# Side-chain replacements in a nanobody designed against FliS

The starting design is a 115-residue nanobody (VHH) that sits against a mostly helical patch of the flagellar secretion chaperone FliS from Succinivibrionaceae. All structures and binding outcomes here are predictions, with no experimental measurements behind them.

Target sequence: MYGRNLRAYQKTNLEAELSVADPHRIVQMMFEGLLERLAQIKGAIERKDYAYKADRVTKALGIVNGLQSALDRSQDPELYERMYALYDYLKELINRASMDLTMEPLDEAARLIAPIKQAWDKITPEAKAEAYARQHG

Starting design: QVQLQESGGGLVQPGGSLRLSCAASGSVSGIRRMGWYRQPPGKQREWVATITSGGSTDYADSVKGRFAISRDNAKNTVYLQMNDLKPEDTAVYYCNAIAGPYASWGQGTQVTVSS

Computed backbone of the complex, before any changes:
């Protein structure tokens, strides 16, 4: 599902750790970071810390853009388009929360991300080794 | 929900031209992106072209310079102008659209390039 565009993301705040992680782990870290940023935006809205909110919104949108641009349409175009649509919608939710200073869109974003991350986390070491061998062999 | 209907397919000789249309109906005000894919005989569906609501376009390398995607917002219709057609362009062409969290697909239109 995700491919060569992950390298464009490597210049983030996690650059050193990302430079040694496999592609599956990189995407896990992006989901983890996104959920963390959503929580930080909620807290910033609650505290009325609007400078911090804006900074965290920018970072969250950056992660979603990275996930979206890493999508590979060549293998499964229907899955690609569904994930692309989902990531577009996540950006809309984050922007809405920021513009309206409401938390409900962030809760919806987290609910949409959670099952995707859960499915991603369940990929076994055997499945990863097989995909790696196919990519290089 | 968005419903898509393709038209304009047919039989054409190499070097010829066709214009495909994709008419969108239903909840069309939220469409942010439309595009074309194609499925050649015996092959997987492949991306051809994309147009955003802002008018930005992008193309697969195999069709750059020969195909042009455009949009008529008043008719909620996207077009694919296909010029200098080659036998390898033979495929079922599918339109798609992205609106909200959903991706929608048309039923496809056949393009056959043959002498």

Numbering is sequential along each chain and follows no antibody scheme. In the binder's CDR1, Arg32 forms salt bridges with target Asp88 and Glu92. Its neighbor Arg33 pairs with target Glu81 and rests on Tyr84, close to the like-charged Arg73. In CDR3, Asn96 and Ala103 meet target Glu81, Ile98 lies against Tyr84 and Ala85, and Pro101 against Tyr89. Framework residues Tyr37, Arg45, Trp47 and Trp105 cover target Arg73, Pro77, Glu78 and Glu81.

Each mutant is made from, and compared with, the baseline, meaning the best design up to that point. All replacements are in the binder.

## Ser53Arg

With Ser53Arg, predicted binding is essentially unaffected. Neither serine nor arginine at this CDR2 position holds a steady contact with the target, so the added charge has no partner. Elsewhere, binder Arg32 loses its salt bridge to target Asp88 and binder Ile98 its packing on Tyr84, at no evident net cost. The starting design remains the baseline.

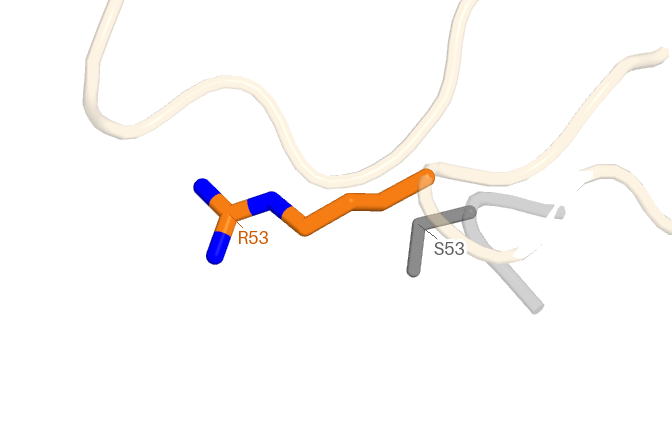
Ser53Arg, with the old side chain in gray and the new one in orange; target residues, blue in the close-ups, are too distant to be drawn here. Each close-up shows one of several predicted models, with close polar atoms joined by dashes; some don't hold up in repeat predictions, and the text doesn't count them.

## Arg32Gln+Tyr102Phe

Our model suggests that Arg32Gln+Tyr102Phe hinders recognition of the target. Arg32 pairs with target Asp88 and Glu92, whereas the shorter, neutral glutamine only grazes them. CDR3 position 102 just brushes target Ala85 with either ring. The lost charge pairing is a plausible cause, although the two replacements are not separated. Neither is kept.

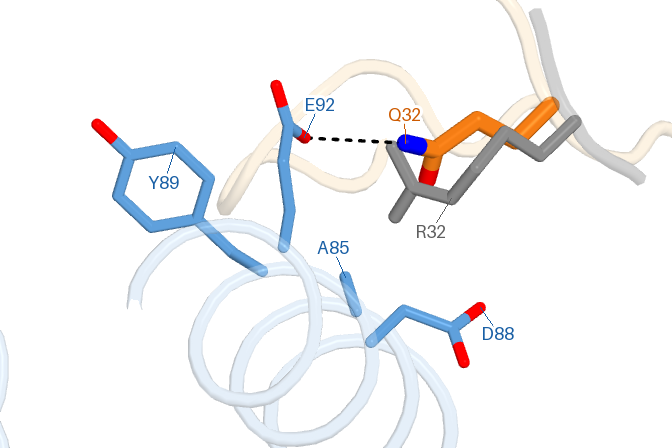
Arg32Gln beside target Ala85, Asp88, Tyr89 and Glu92.

## Ile98Leu

The Ile98Leu mutant behaves as an improved binder in the prediction. Leucine lies against target Tyr84 and Ala85 just as isoleucine does, and binder Arg32 gains a hydrogen bond to the backbone of Ala85. Leucine has the same volume but branches farther from the main chain, which may let CDR3 and the neighboring CDR1 settle more comfortably on the helix. This mutant becomes the baseline.

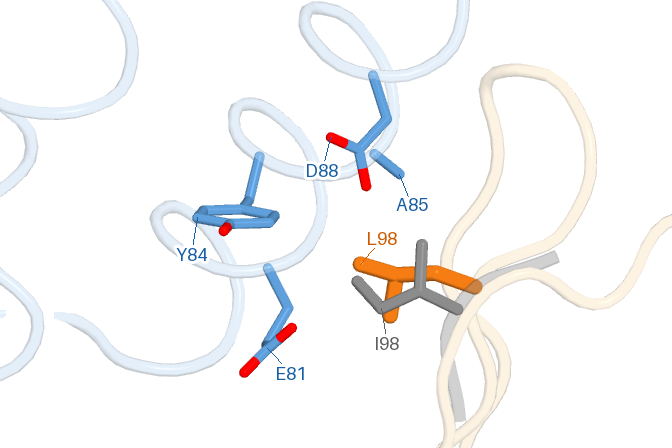
Ile98Leu among target Glu81, Tyr84, Ala85 and Asp88.

## Gly100Met+Pro101Leu

For Gly100Met+Pro101Leu, predicted binding suffers severely, and no reliable pose emerges. In the baseline, Gly100 skims target Ala85 and Tyr89, and Pro101 rests on Tyr89. Glycine permits unusual backbone angles and proline restricts them, so replacing both may reshape the CDR3 tip as well as crowd the helix. The pair is discarded.

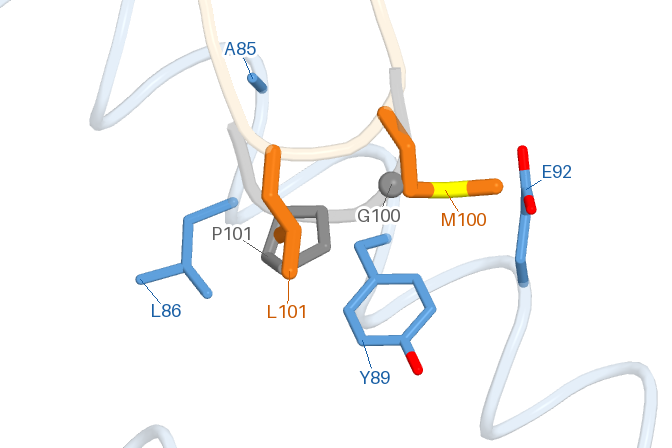
Gly100Met+Pro101Leu near target Ala85, Leu86, Tyr89 and Glu92.

## Arg33Asn+Leu98Met

The model indicates that Arg33Asn+Leu98Met greatly hinders recognition, leaving the nanobody without a dependable placement. Both original side chains lie on target Tyr84, and Leu98 also covers Ala85. Asparagine removes the like charge near target Arg73 but lacks arginine's reach, while methionine is more flexible than leucine. Either could loosen this patch, and the baseline stands.

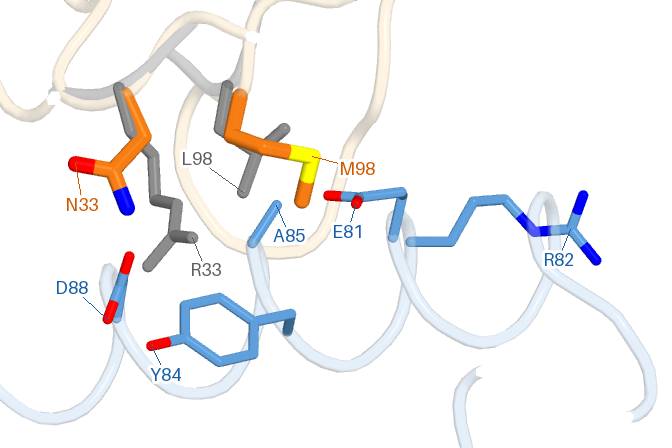
Arg33Asn+Leu98Met laid onto the baseline pose, with target Glu81, Tyr84, Ala85 and Asp88.

## Arg33Lys+Tyr102Asp

Arg33Lys+Tyr102Asp is predicted to be a badly compromised binder, with no trustworthy pose. Lysine keeps the charge of Arg33 but lacks the flat guanidinium group that suits an aromatic neighbor such as target Tyr84. Aspartate replaces a ring that hardly meets target Ala85, and brings negative charge toward an acidic surface. The damage cannot be assigned to either alone, and both are dropped.

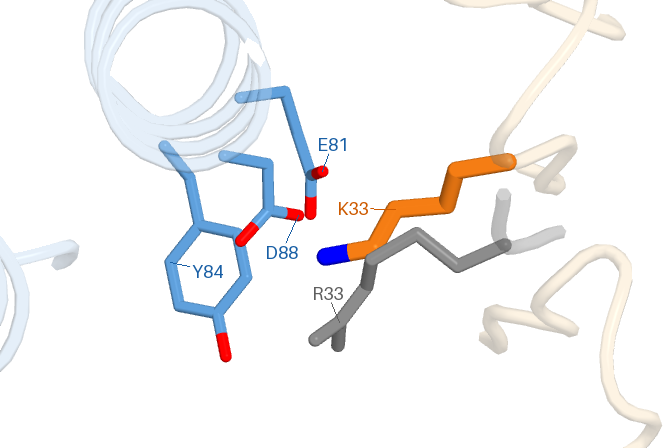
Arg33Lys with target Glu81, Tyr84 and Asp88.

## Arg33Gly

With Arg33Gly, computed binding falls sharply and the pose becomes uncertain. This single replacement removes both the packing on target Tyr84 and the positive charge near target Arg73. The arginine's contribution therefore appears to outweigh any repulsion, although glycine may also loosen CDR1. Arg33 is retained.

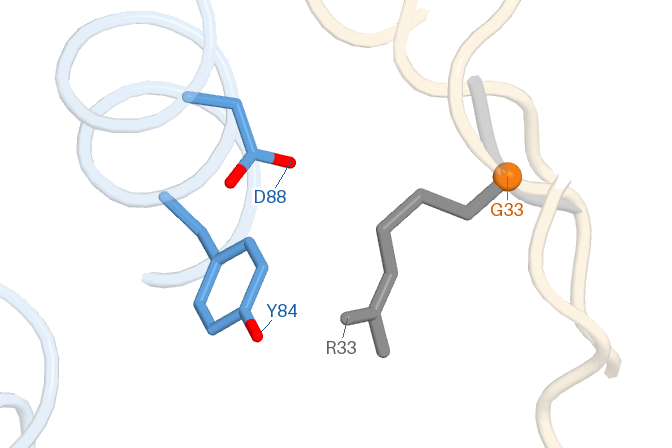
Arg33Gly laid onto the baseline pose, with target Tyr84 and Asp88.

## Arg32Tyr+Gly100Ser

Our model suggests that Arg32Tyr+Gly100Ser strongly impairs recognition. Tyrosine packs against and hydrogen-bonds to target Asp88, but gives up the salt bridges to Asp88 and Glu92 and the bond to the Ala85 backbone. Ser100 adds hydrogen bonds to the backbone of target Ala85 and Tyr89, while binder Leu98 loses its hold on Ala85. The new hydrogen bonds apparently do not repay the lost charge pairing and packing. The baseline is unchanged.

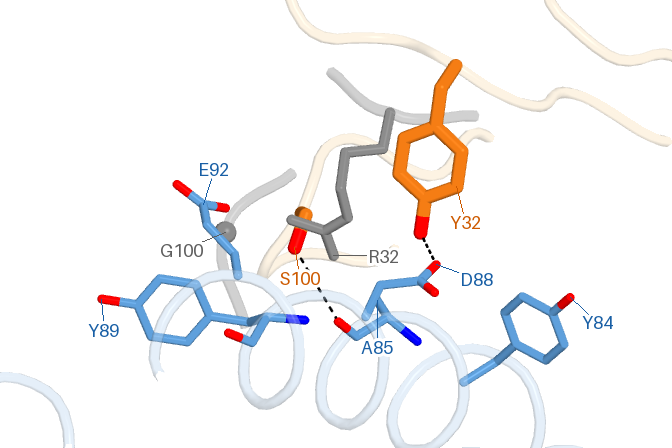
Arg32Tyr+Gly100Ser facing target Tyr84, Ala85, Asp88, Tyr89 and Glu92.

## Arg32Asn+Asn96His

The Arg32Asn+Asn96His mutant behaves as a much poorer binder in the model. Asn32 makes only glancing contact with target Ala85 and Asp88, leaving the arginine's salt bridges unreplaced, and His96 loses the asparagine's hydrogen bond to target Glu81.

The pose also shifts. Binder Tyr37 leaves target Arg73, Pro77 and Glu81 for Glu78, binder Trp47 meets Pro77, and binder Thr50 hydrogen-bonds to Glu81. These gains seem insufficient to offset the losses, and the mutant is set aside.

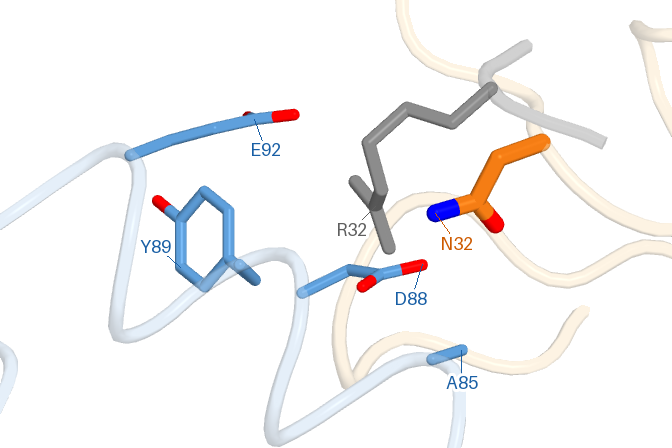
Arg32Asn near target Ala85, Asp88, Tyr89 and Glu92.

## Leu98Val+Gly100Glu

Under Leu98Val+Gly100Glu, predicted binding deteriorates greatly, with no well-defined pose. Valine is shorter than the leucine that spans target Tyr84 and Ala85. Glutamate adds bulk and negative charge where glycine passes close to target Ala85 and Tyr89. Either could unseat CDR3, and neither is adopted.

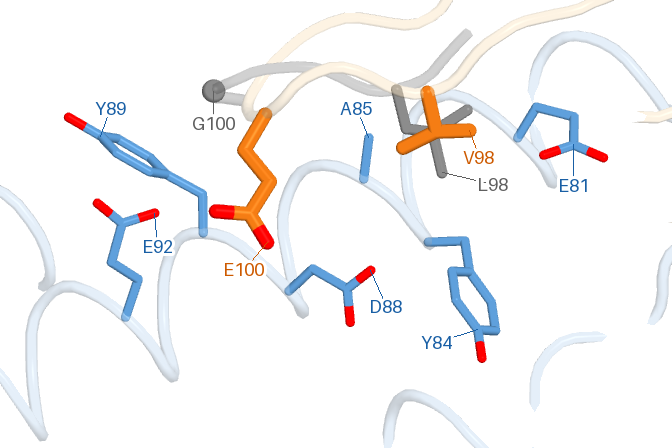
Leu98Val+Gly100Glu with target Tyr84, Ala85, Asp88, Tyr89 and Glu92.

## Pro101Phe+Ala103Val

The model suggests that Pro101Phe+Ala103Val severely disrupts recognition, and it cannot place the nanobody with confidence. In the baseline, Pro101 lies on target Tyr89 and Ala103 on Glu81. Both replacements enlarge side chains already in contact, so crowding is plausible, as is the loss of proline's backbone constraint. The baseline holds.

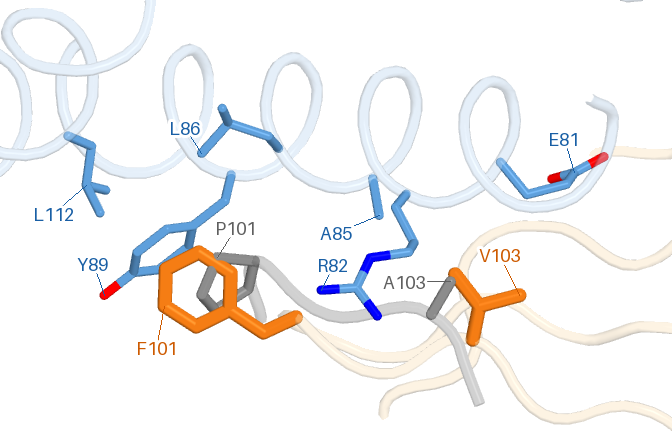
Pro101Phe+Ala103Val near target Glu81, Arg82, Leu86, Tyr89 and Leu112.

## Gly100Ala+Ala103Gly

Gly100Ala+Ala103Gly is modeled as a heavily compromised binder without a reliable pose. One methyl group is added near target Ala85 and Tyr89, and another is removed from against target Glu81. So large a response to such small changes suggests that CDR3 depends on a precise shape, though the responsible position is unresolved. The pair is not carried forward.

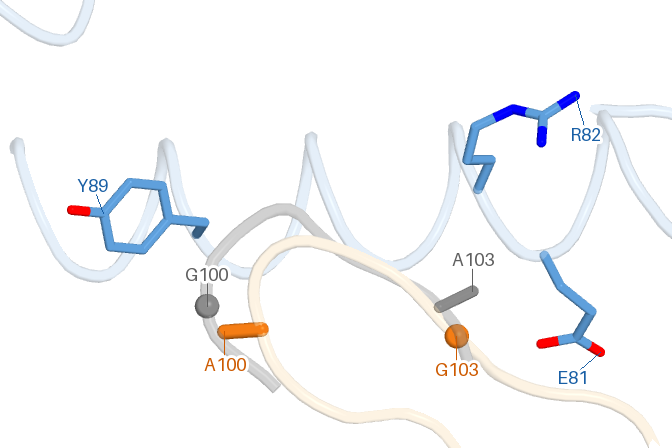
Gly100Ala+Ala103Gly with target Glu81, Arg82 and Tyr89.

## Gly54Arg

For Gly54Arg, predicted binding stays about the same. This CDR2 position has no lasting target contact before or after the replacement. As with Ser53Arg, a positive charge without a partner seems to add little, even against an acidic patch. Gly54 stays.

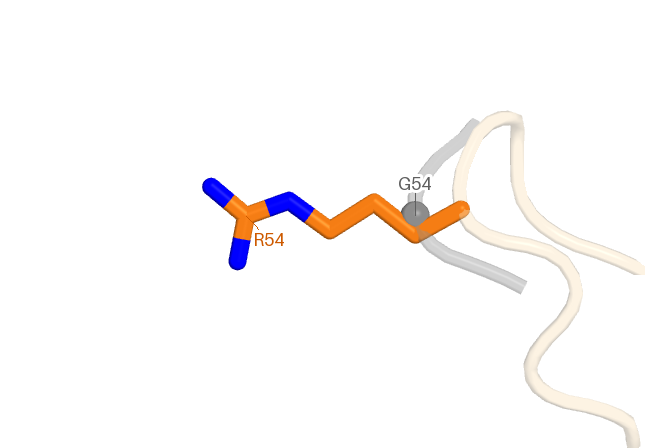
Gly54Arg, with no target residue near enough to be drawn.

## Leu98Phe

Our model suggests that Leu98Phe has little effect on recognition, although the pose shifts. Leucine covers target Tyr84 and Ala85, whereas the larger ring lies on Glu81, Arg82 and Ala85. Binder Tyr37, Trp47 and Thr50 gain contacts with target Glu78, Pro77 and Glu81, respectively. Meanwhile, binder Arg32 loses its hold on target Asp88 and the Ala85 backbone. Gains and losses appear to balance, and Leu98 remains in the baseline.

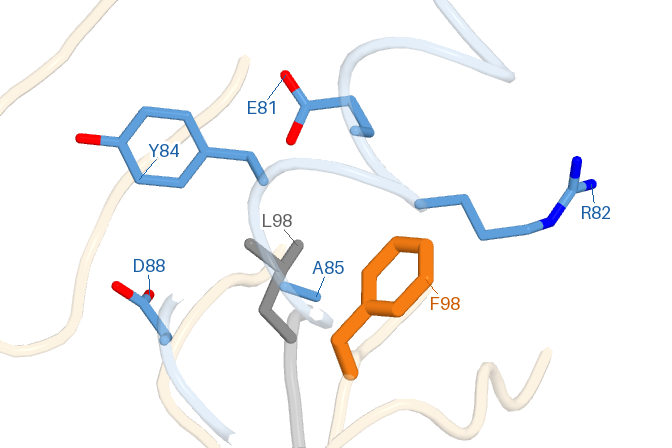
Leu98Phe among target Glu81, Arg82, Tyr84, Ala85 and Asp88.

## Ala103Tyr

The Ala103Tyr mutant is expected to bind far less well, and its pose is uncertain. Alanine's methyl group sits directly against target Glu81, so there is probably no room for an aromatic ring. This replacement is made alone, showing that a change at position 103 is enough to upset the modeled interface. It is discarded.

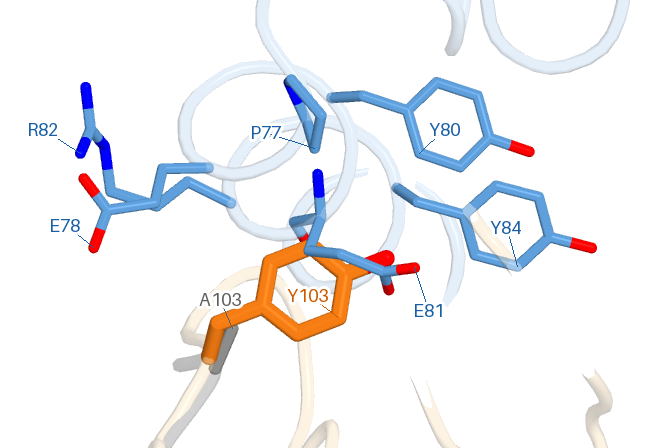
Ala103Tyr laid onto the baseline pose, with target Pro77, Glu78, Glu81 and Arg82.

## Arg32Ile+Gly100Leu

With Arg32Ile+Gly100Leu, computed binding suffers greatly and no credible pose is found. Isoleucine cannot reproduce the salt bridges of Arg32 to target Asp88 and Glu92, and leucine adds bulk where glycine skirts target Ala85 and Tyr89. Both may contribute, and neither is kept.

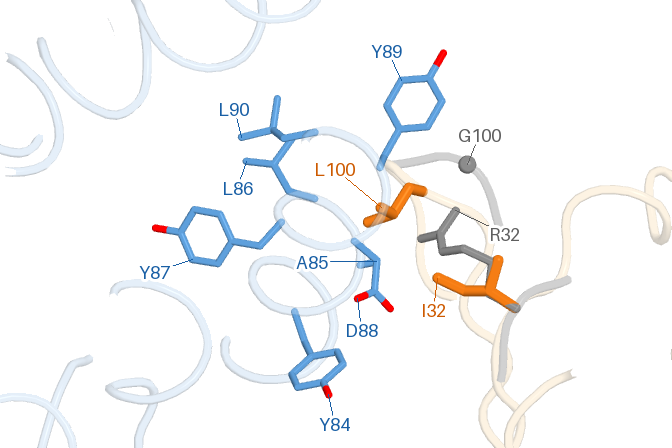
Arg32Ile+Gly100Leu laid onto the baseline pose, with target Tyr84, Ala85, Asp88 and Tyr89.

## Gly100Glu

The model indicates that Gly100Glu alone severely hinders recognition, again with no dependable pose. It could thus account for the result of Leu98Val+Gly100Glu without any help from valine. Repulsion from target Asp88 and Glu92 is possible, but mutants carrying neutral side chains here also fare badly. Limited room beside target Ala85 and Tyr89, or a need for glycine's backbone freedom, would fit them all. Gly100 is retained.

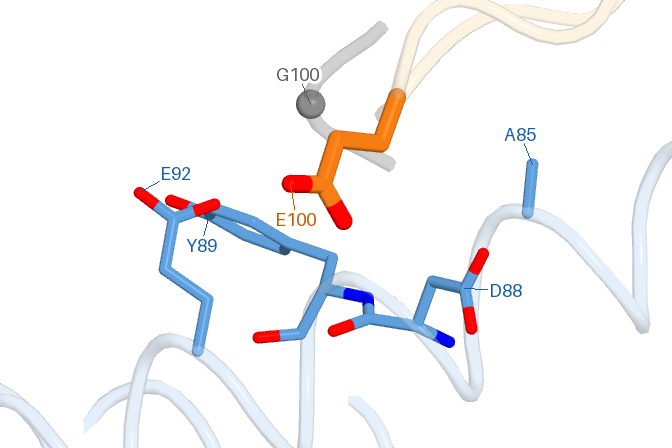
Gly100Glu beside target Ala85, Asp88, Tyr89 and Glu92.

## Arg32Ser+Ser53Arg

Arg32Ser+Ser53Arg behaves as an improved binder in the prediction. Ser32 only brushes target Ala85, giving up the arginine's backbone hydrogen bond and both salt bridges. Arg53, however, now pairs with target Glu92. The pose shifts: binder Arg33 gains packing on target Ala85, Trp47 reaches Pro77, and Tyr37 moves from Arg73, Pro77 and Glu81 to Glu78.

Ser53Arg made no steady contact in the starting design, where Arg32 already engaged Glu92. A small residue at position 32 may free that carboxylate for CDR2, but Arg32Ser is not examined alone, so the credit belongs to the pair. This mutant becomes the baseline.

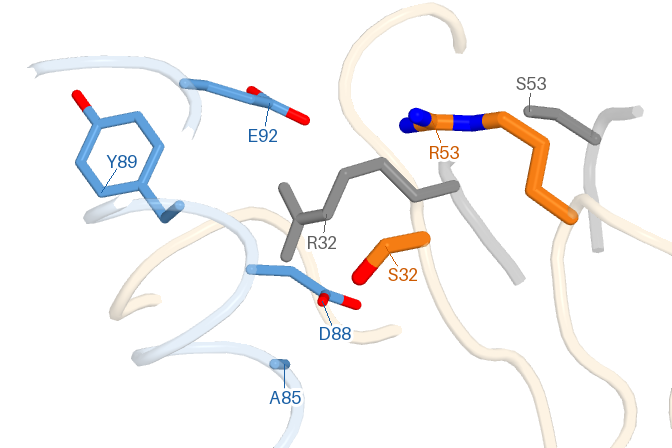
Arg32Ser+Ser53Arg with target Ala85, Asp88, Tyr89 and Glu92.

## The resulting design

The best design overall is Arg32Ser+Ser53Arg+Ile98Leu. It is predicted to bind far better than the starting design, and its interface is modeled with confidence.

Final design: QVQLQESGGGLVQPGGSLRLSCAASGSVSGISRMGWYRQPPGKQREWVATITRGGSTDYADSVKGRFAISRDNAKNTVYLQMNDLKPEDTAVYYCNALAGPYASWGQGTQVTVSS

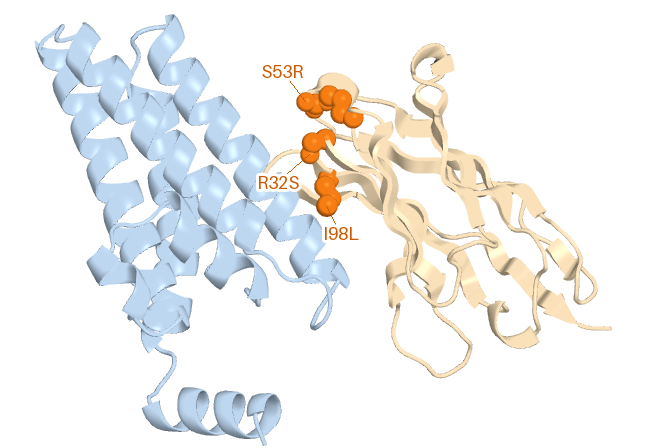
The final complex, with the target in pale blue, the binder in pale orange and the side chains that differ from the start as orange spheres.

## What the target asks of a binder

The predictions favor positive side chains that reach specific carboxylates. Binder Arg45 pairs with target Glu78, Arg33 with Glu81, and Arg53 with Glu92. Arg33, which also packs on target Tyr84 and Ala85, tolerates none of the changes tried. Glu92 can apparently be served from position 32 or 53, with Ser32 plus Arg53 preferred, and a salt bridge to target Asp88 is dispensable.

In CDR3, the favored arrangement is compact and largely nonpolar. Leucine at position 98 finally lies on target Glu81, Arg82 and Ala85, and phenylalanine does about as well when tested. Gly100 and Ala103 are best left alone, as probably is Pro101, which rests on target Tyr89 and Leu112 and is only replaced alongside another residue.

Binder Tyr37, Trp47 and Trp105 supply aromatic packing across target Arg73, Pro77 and Glu78, while Thr50 hydrogen-bonds to Glu81 and Asp58 pairs with Arg73. These positions are not varied, so their roles rest on the modeled contacts alone.

The predictions argue against any side chain at position 100, bulk at 103, removal of Arg33, and leaving target Glu92 without a positive partner. Extra arginines that reach no target residue bring no predicted benefit.